Researcher: The target is the probable chemoreceptor glutamine deamidase CheD from Clostridia: MEILTIGIAESKIARSPDKLATYGLGSCIGLVLYDPVIKIGGMVHIMLPAAPKDTRDINKFKFADTGVTELIRMMLREGAIKDRLVAKAAGGANMFSSLNSNILNIGQRNKEMCEKILRENNIVLAGEDTGGSSGRSIEFCCESSILQVRSVSPKSIKYI

The starting minibinder is: MEEPLNFLLQALEILEYALYSNDGDGISEIKSAFRKIARKIDQFDRIVRRSRDPRLQREFREIMELKRELRRMLQ

Modelled complex:
Amino acid sequence: MEILTIGIAESKIARSPDKLATYGLGSCIGLVLYDPVIKIGGMVHIMLPAAPKDTRDINKFKFADTGVTELIRMMLREGAIKDRLVAKAAGGANMFSSLNSNILNIGQRNKEMCEKILRENNIVLAGEDTGGSSGRSIEFCCESSILQVRSVSPKSIKYI
Amino acid sequence: MEEPLNFLLQALEILEYALYSNDGDGISEIKSAFRKIARKIDQFDRIVRRSRDPRLQREFREIMELKRELRRMLQ
């Protein structure tokens, strides 16, 4: 059993009994896609909502629109079945909540874009812990399909 | 130590994204947020200078470079 760690704007695939983890989710979204029949999971750490128009040399995983789309393609390439995919997500905090600014609530925009892409692909969002103003770290178990979400202020652990 | 640096980087990336995405709307809000983040970066600088961790120092240099670029754009 290995824990595969991904950083900001990265993505990895894992199989049961392995786990996927990422840390430091402020406004970023940690999104998991999972095929429960063959127990293949994928995780991406999204930082921003939409890729810029001039996208010739972009990191697709940095942006929700391109990163979630690419994770879907990676899962299918690894043998997952699209109609079986379920998603779980955490993060999307407002890092500038004290300013009461909609422009700076990029966490909400990240969440909305992830939801849009999932909806366009008919993928159910089976669990989420998004929004608020607390930083999070997550760990996904491919064997159990459980996403552990650890929050930092206040400290808490959720299982979704 | 890496989590605080990740949050500082995310904050700067958000401000850069907001600056390019909103056609100048909300510039006052972006400047206010930048001043808060810049102050936190300056406070963290002392910790990084006392560190003997080359990876931490390299990551912080990237944060300092982005801070400098954003300050220039917000003039």
């Amino acid at each position: 059993m290995e824990i595969l760690t991904i950083g900001i704007a990265e993505s990895k695939i894992a199989r049961s009994p392995d786990k996927l983890a990422t840390y430091g989710l402020g406004s970023c979204i940690g999104l998991v896609l999972y095929d429960p029949v063959i127990k293949i999971g994928g995780m991406v750490h999204i930082m921003l909502p939409a890729a810029p128009k001039d996208t010739r040399d972009i990191n697709k995983f940095k942006f929700a629109d391109t990163g979630v789309t690419e994770l879907i393609r990676m899962m299918l390439r690894e043998g997952a079945i699209k109609d079986r995919l379920v998603a779980k997500a955490a993060g999307g905090a407002n890092m500038f909540s004290s300013l009461n600014s909609n422009i700076l609530n990029i966490g909400q925009r990240n969440k909305e874009m992830c939801e849009k892409i999932l909806r366009e692909n008919n993928i159910v969002l089976a669990g989420e812990d998004t929004g608020g103003s607390s930083g999070r770290s997550i760990e996904f178990c491919c064997e159990s399909s459980i996403l552990q979400v650890r929050s930092v202020s206040p400290k808490s652990i959720k299982y979704i | 130590m890496e989590e605080p640096l990740n949050f500082l980087l995310q904050a700067l990336e958000i401000l850069e994204y907001a600056l390019y995405s909103n056609d100048g709307d909300g510039i006052s809000e972006i400047k206010s947020a930048f001043r808060k983040i810049a102050r936190k970066i300056d406070q963290f600088d002392r910790i990084v200078r006392r560190s003997r961790d080359p990876r931490l120092q390299r990551e912080f240099r990237e944060i300092m470079e982005l801070k400098r670029e954003l300050r220039r754009m917000l003039q």

Modeller: All the structures and binding outcomes here are computed, and none is measured.

Researcher: Binder Phe7, in the first helix, rests on target Gly24, Gly26 and Met95. What does F7W do to the interaction?

Modeller: Nothing notable; the predicted interaction holds, and the parent stays. Tryptophan keeps Met95 but leaves the glycines, so its larger ring seems to add nothing.

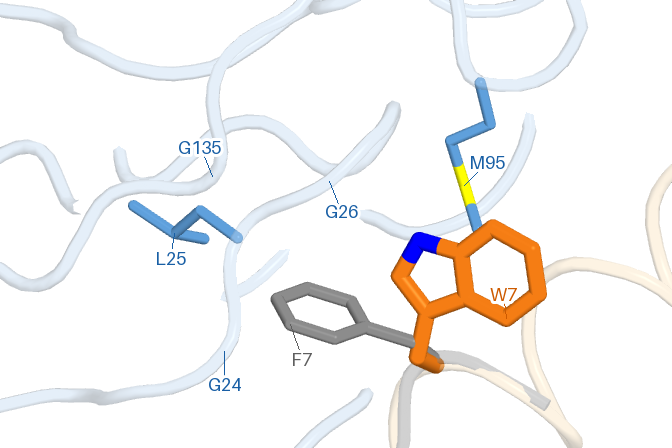
F7W near target Gly24, Gly26 and Met95, with the old side chain gray, the new one orange and target residues blue. In every panel, a dashed line is a polar contact in that particular model; the description keeps to bonds found in a majority of the models.

Researcher: Take F7W+L15F+E29D. Besides Phe7's contacts, binder Leu15 touches target Phe96 and Leu104, and binder Glu29 hydrogen-bonds to target Ser101. Is this mutant less effective?

Modeller: Yes, far less in the prediction, with no reliable placement on the target. F7W alone is tolerated, so suspicion falls on the other swaps or the combination.

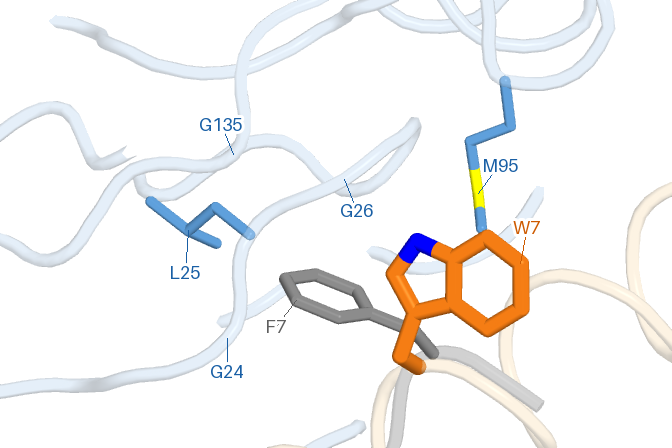
F7W, overlaid on the parent's pose, near target Gly24, Gly26 and Met95.

Researcher: Binder Glu13 lies against target Met47 and forms a salt bridge with Lys62. Is E13D deleterious?

Modeller: Yes, it is predicted to be. Aspartate keeps Met47 but loses the bridge. That loss need not be the cause: a charge held closer to the helix may simply sit badly here.

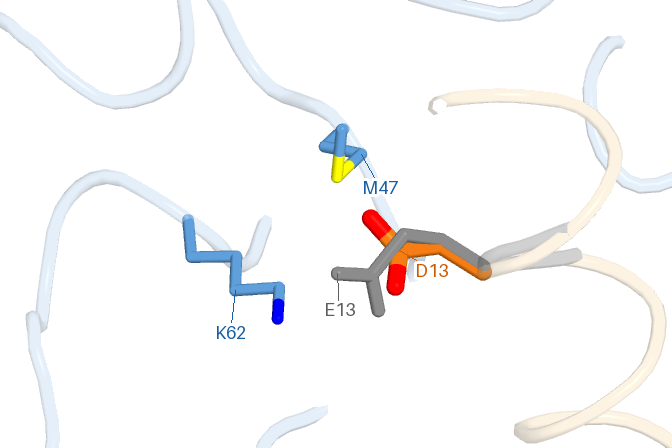
E13D beside target Met47 and Lys62.

Researcher: Binder Gln10 hydrogen-bonds to the target backbone at Gly24, Gly26 and Ser27. In the second helix, Glu29 bonds to target Ser101 and Ala33 touches target Phe96. How does Q10F+E29A+A33R affect recognition?

Modeller: Predicted recognition suffers badly, and no dependable pose emerges. Phenylalanine cannot make glutamine's hydrogen bonds, and arginine may crowd Phe96, but the blame cannot be divided.

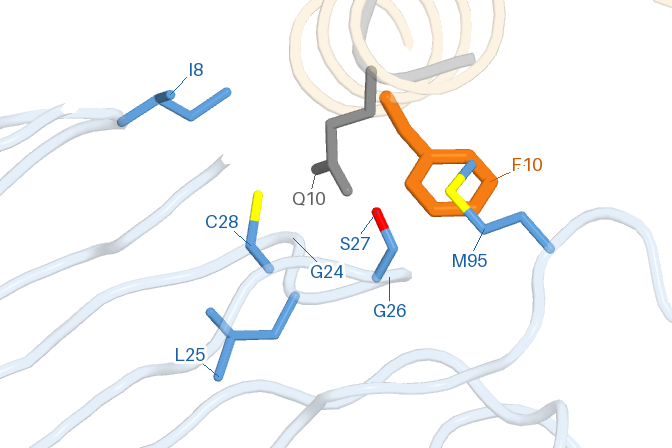
Q10F, overlaid on the parent's pose, near target Gly24, Gly26 and Ser27.

Researcher: Binder Leu15 sits against target Phe96 and Leu104. What's the verdict on L15F alone?

Modeller: Unfavorable: much weaker predicted binding, without a trustworthy pose. The rigid ring probably overfills a space that suits leucine. This swap could by itself explain the earlier triple mutant containing it.

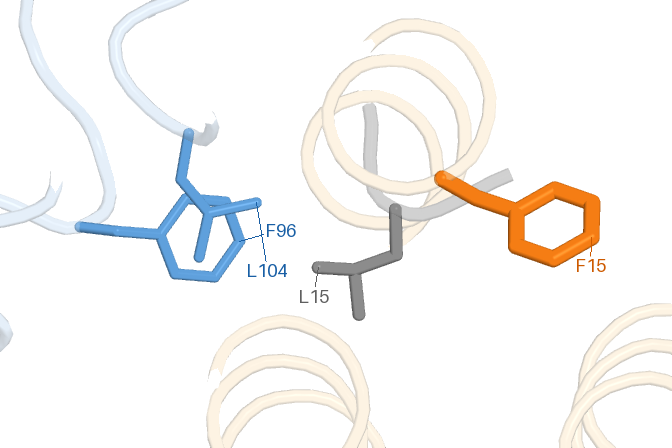
L15F, overlaid on the parent's pose, beside target Phe96 and Leu104.

Researcher: Binder Ile14 contacts target Phe96 and Ile106. Does I14V reduce affinity?

Modeller: No, predicted affinity increases, and this becomes the parent. Valine keeps both contacts, while binder Glu3 gains one with target Tyr23. Shedding a methyl group may let the helix settle better.

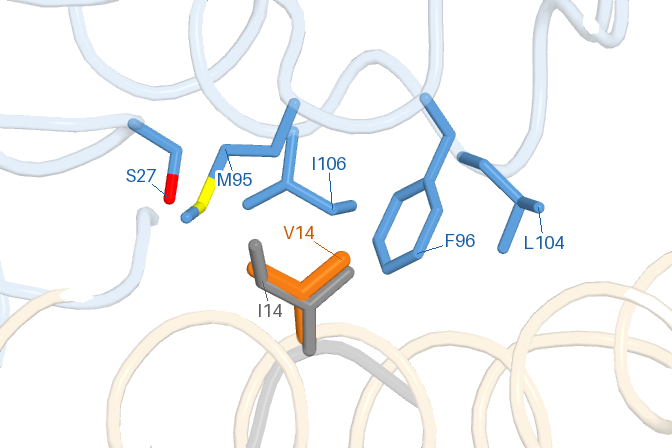
I14V beside target Phe96 and Ile106.

Researcher: Binder Ala11 only grazes target Met95 and Phe96. What does A11N do?

Modeller: It tightens the modelled interaction and is carried forward. Asparagine lies against Phe96, although binder Gln10 loses touch with target Met95. The longer side chain plausibly fills space that alanine leaves empty.

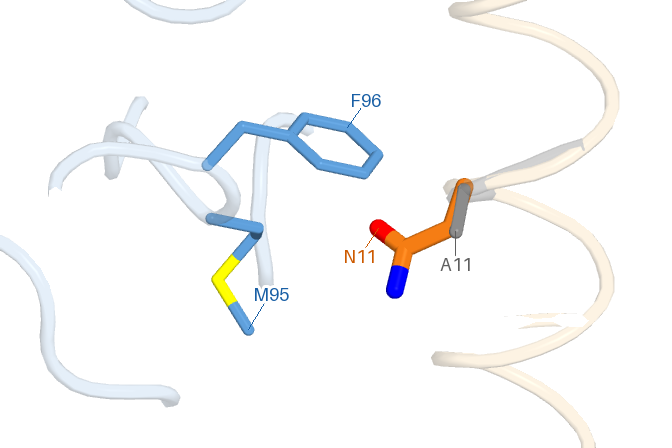
A11N beside target Met95 and Phe96.

Researcher: Binder Gln10 now hydrogen-bonds to the backbone of target Gly24, Gly26, Ser27 and Cys28. Does Q10W make the binder less effective?

Modeller: Yes, far less by prediction, and its placement becomes uncertain. A slim amide can both donate and accept hydrogen bonds along that backbone, which a bulky indole is unlikely to match.

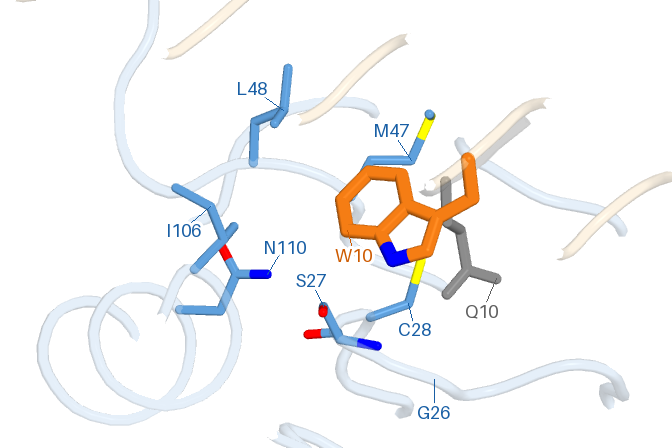
Q10W near target Gly26, Ser27 and Cys28.

Researcher: Binder Val14 touches target Phe96 and Ile106, Tyr17 touches target Leu48, Pro49 and Ile106, and Ile30 touches target Ile103. Is V14Q+Y17W+I30L deleterious?

Modeller: Yes, severely in the model, which finds no convincing pose. A polar glutamine among greasy residues or an oversized tryptophan could be responsible, but no swap is isolated.

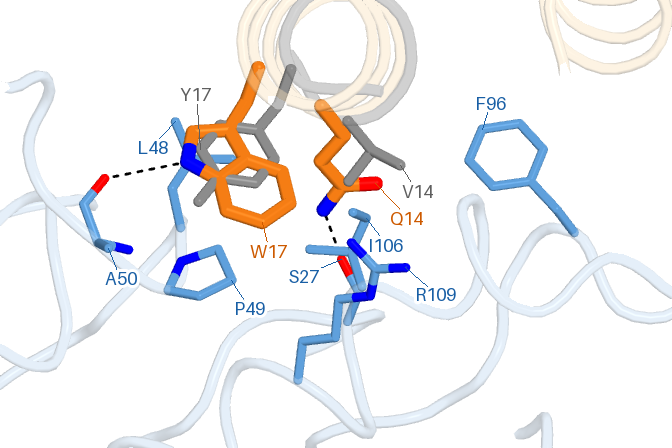
Y17W and V14Q near target Leu48, Pro49, Phe96 and Ile106.

Researcher: In this parent, binder Phe7 covers target Gly24, Leu25, Gly26 and Gly135. How does F7W affect recognition here?

Modeller: Predicted recognition suffers greatly. Tryptophan touches target Met95 and Gly135 but abandons Gly24 through Gly26. The same swap is neutral in the starting design, so I14V and A11N may seat the helix in a way that leaves less room for it.

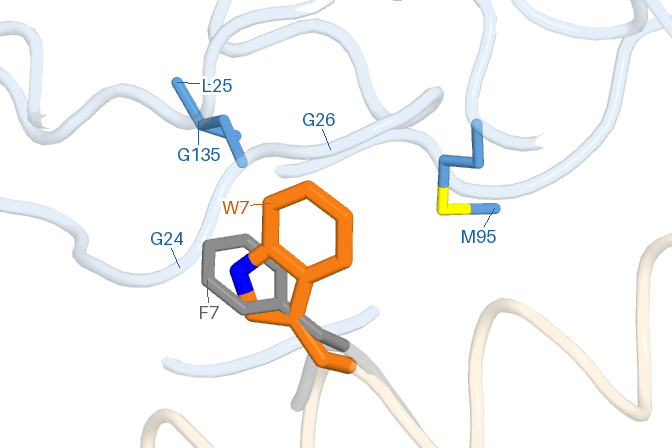
F7W near target Gly24, Leu25, Gly26, Met95 and Gly135.

Researcher: Binder Asn6 touches target Ile8 and Gly24 and bonds to Tyr23's backbone. Binder Glu29 bonds to target Ser101, and Ile30 meets target Ile103. What's the verdict on N6S+E29D+I30V?

Modeller: Unfavorable: weaker predicted binding. Aspartate retains the Ser101 bond, but serine loses the backbone bond and valine loses Ile103. Binder Glu3 also slips off target Tyr23 and Gly24. Shorter side chains seem to cost more than a few gains elsewhere repay, though their shares are unknown.

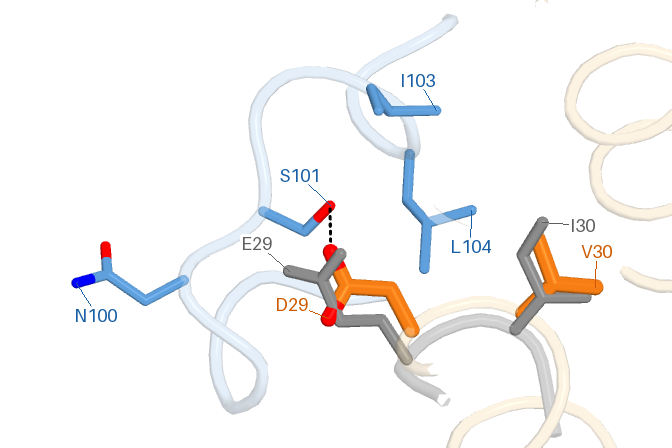
E29D and I30V near target Ser101, Ile103 and Leu104.

Researcher: Binder Glu2 brushes target Tyr23, Ser21 brushes target Arg109, and Ala33 rests on target Phe96. Does E2R+S21E+A33G reduce affinity?

Modeller: No, computed affinity rises, making this the parent. Glu21 forms a salt bridge with Arg109, Arg2 has no lasting contact, and Gly33 only skims the target. Binder Tyr17 gains a bond to target Ala50's backbone, while binder Glu29 and Ser32 reach target Ile103 and Leu99. The bridge may help, or glycine may let the second helix approach; neither is tested alone.

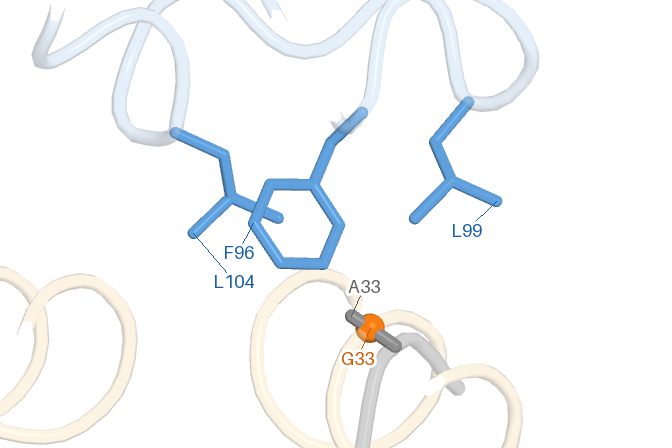
A33G near target Phe96, Leu99 and Leu104.

Researcher: Binder Phe7 still covers target Gly24 through Gly26, and Gly135. What does F7Y do?

Modeller: The predicted interaction holds, and the parent stays. Tyrosine loses Leu25 but keeps the glycines, whose exposed backbone probably suits either flat, single ring.

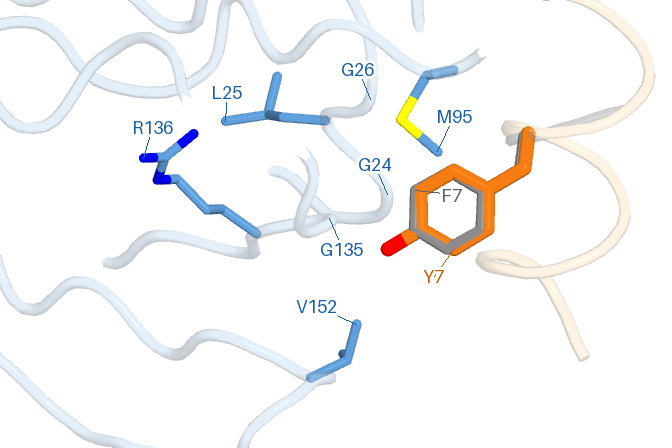
F7Y near target Gly24, Leu25, Gly26 and Gly135.

Researcher: Consider F7Y+E13G+L66M. Binder Phe7 has those same contacts, Glu13 meets target Met47 and Lys62, and Leu66, in the third helix, has no steady target partner. Is this less effective?

Modeller: No, it is predicted to be about equally effective, and is not kept. Tyrosine behaves as before, and Met66 stays off the target. Gly13 gives up the salt bridge, suggesting that it is dispensable, unless another swap compensates.

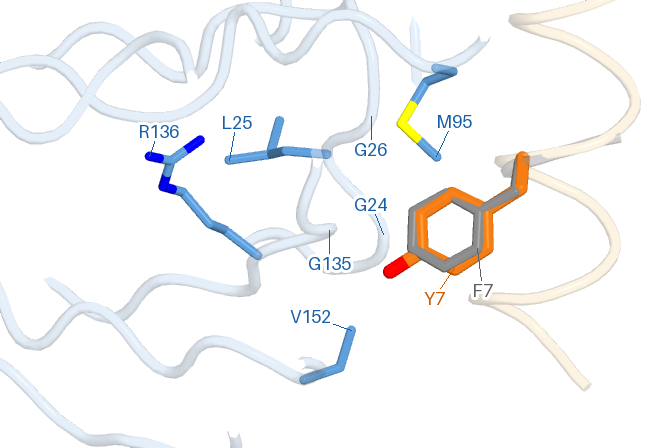
F7Y from the triple mutant, near target Gly24, Gly26 and Gly135.

Researcher: Binder Ser32 touches target Leu99. Is S32A deleterious?

Modeller: No, it is neutral in the model, so serine remains. Alanine touches Leu99 too, implying that the hydroxyl matters little.

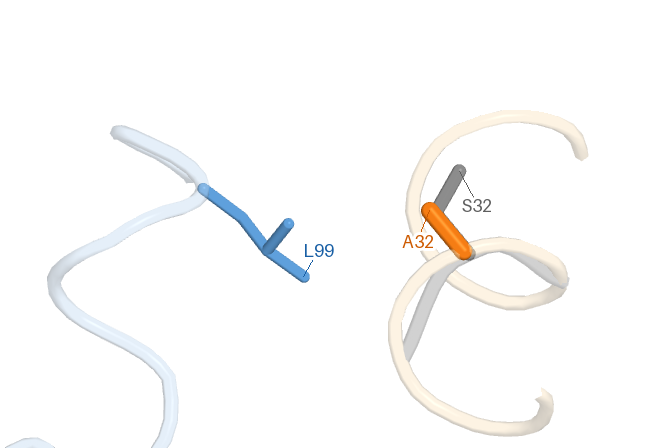
S32A beside target Leu99.

Researcher: Binder Ala18 makes only glancing contact with target Ile103 and Leu104. How does A18V affect recognition?

Modeller: Predicted recognition looks essentially the same, and the parent stands. Valine packs against both and target Ile106, but binder Val14 loses target Phe96 and binder Asn22 loses Ile103. Gains and losses may cancel.

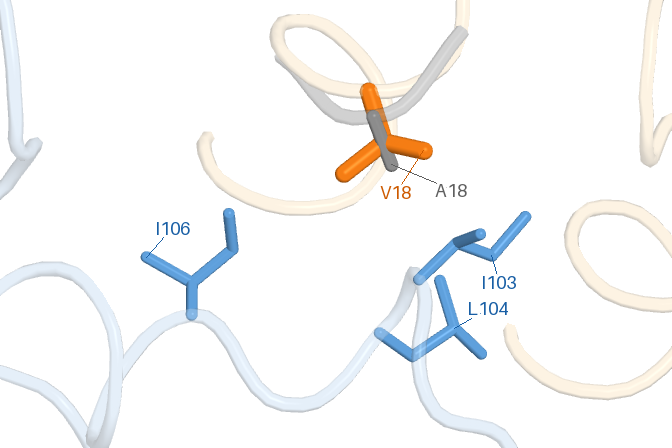
A18V beside target Ile103, Leu104 and Ile106.

Researcher: Binder Glu13 touches target Met47 and pairs with Lys62. What's the verdict on E13G alone?

Modeller: Indifferent: no real predicted change, so the parent stays. Glycine loses the bridge and hardly reaches Met47. The earlier E13D penalty therefore probably reflects something about aspartate itself, which the contacts do not reveal.

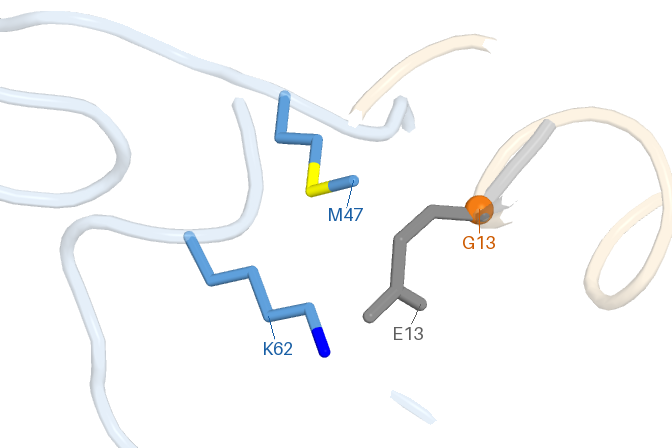
E13G beside target Met47 and Lys62.

Researcher: Which design is best overall?

Modeller: The one carrying E2R+A11N+I14V+S21E+A33G, predicted to bind far better than the start: MREPLNFLLQNLEVLEYALYENDGDGISEIKSGFRKIARKIDQFDRIVRRSRDPRLQREFREIMELKRELRRMLQ

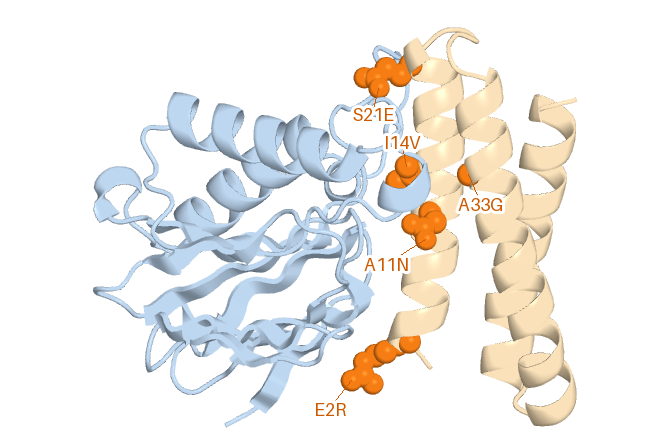
The final complex, with the target pale blue, the binder pale orange and side chains that differ from the start as orange spheres.

Researcher: What does this target want from a binder?

Modeller: The predictions favor a first helix that meets the target's Tyr23 to Cys28 stretch with hydrogen-bonding amides at binder positions 6 and 10 and a single aromatic ring at 7. Against the hydrophobic patch of target Phe96, Leu104 and Ile106, they favor modest side chains: Asn11, Val14 and Leu15.

Further along, binder Tyr17 lies on target Leu48 and Pro49, and Glu21 pairs with target Arg109. The second helix meets the target loop around Ser101 and Ile103 through Glu29 and Ile30, with a tiny residue at 33. The evidence for these, and for Asn6, comes from combined swaps.

Binder positions 18 and 32 accept the small alternatives tried, and 13 can do without its salt bridge. The predictions argue against aspartate at 13, aromatic rings at 10 and 15, and tryptophan at 7 once Asn11 and Val14 are in place.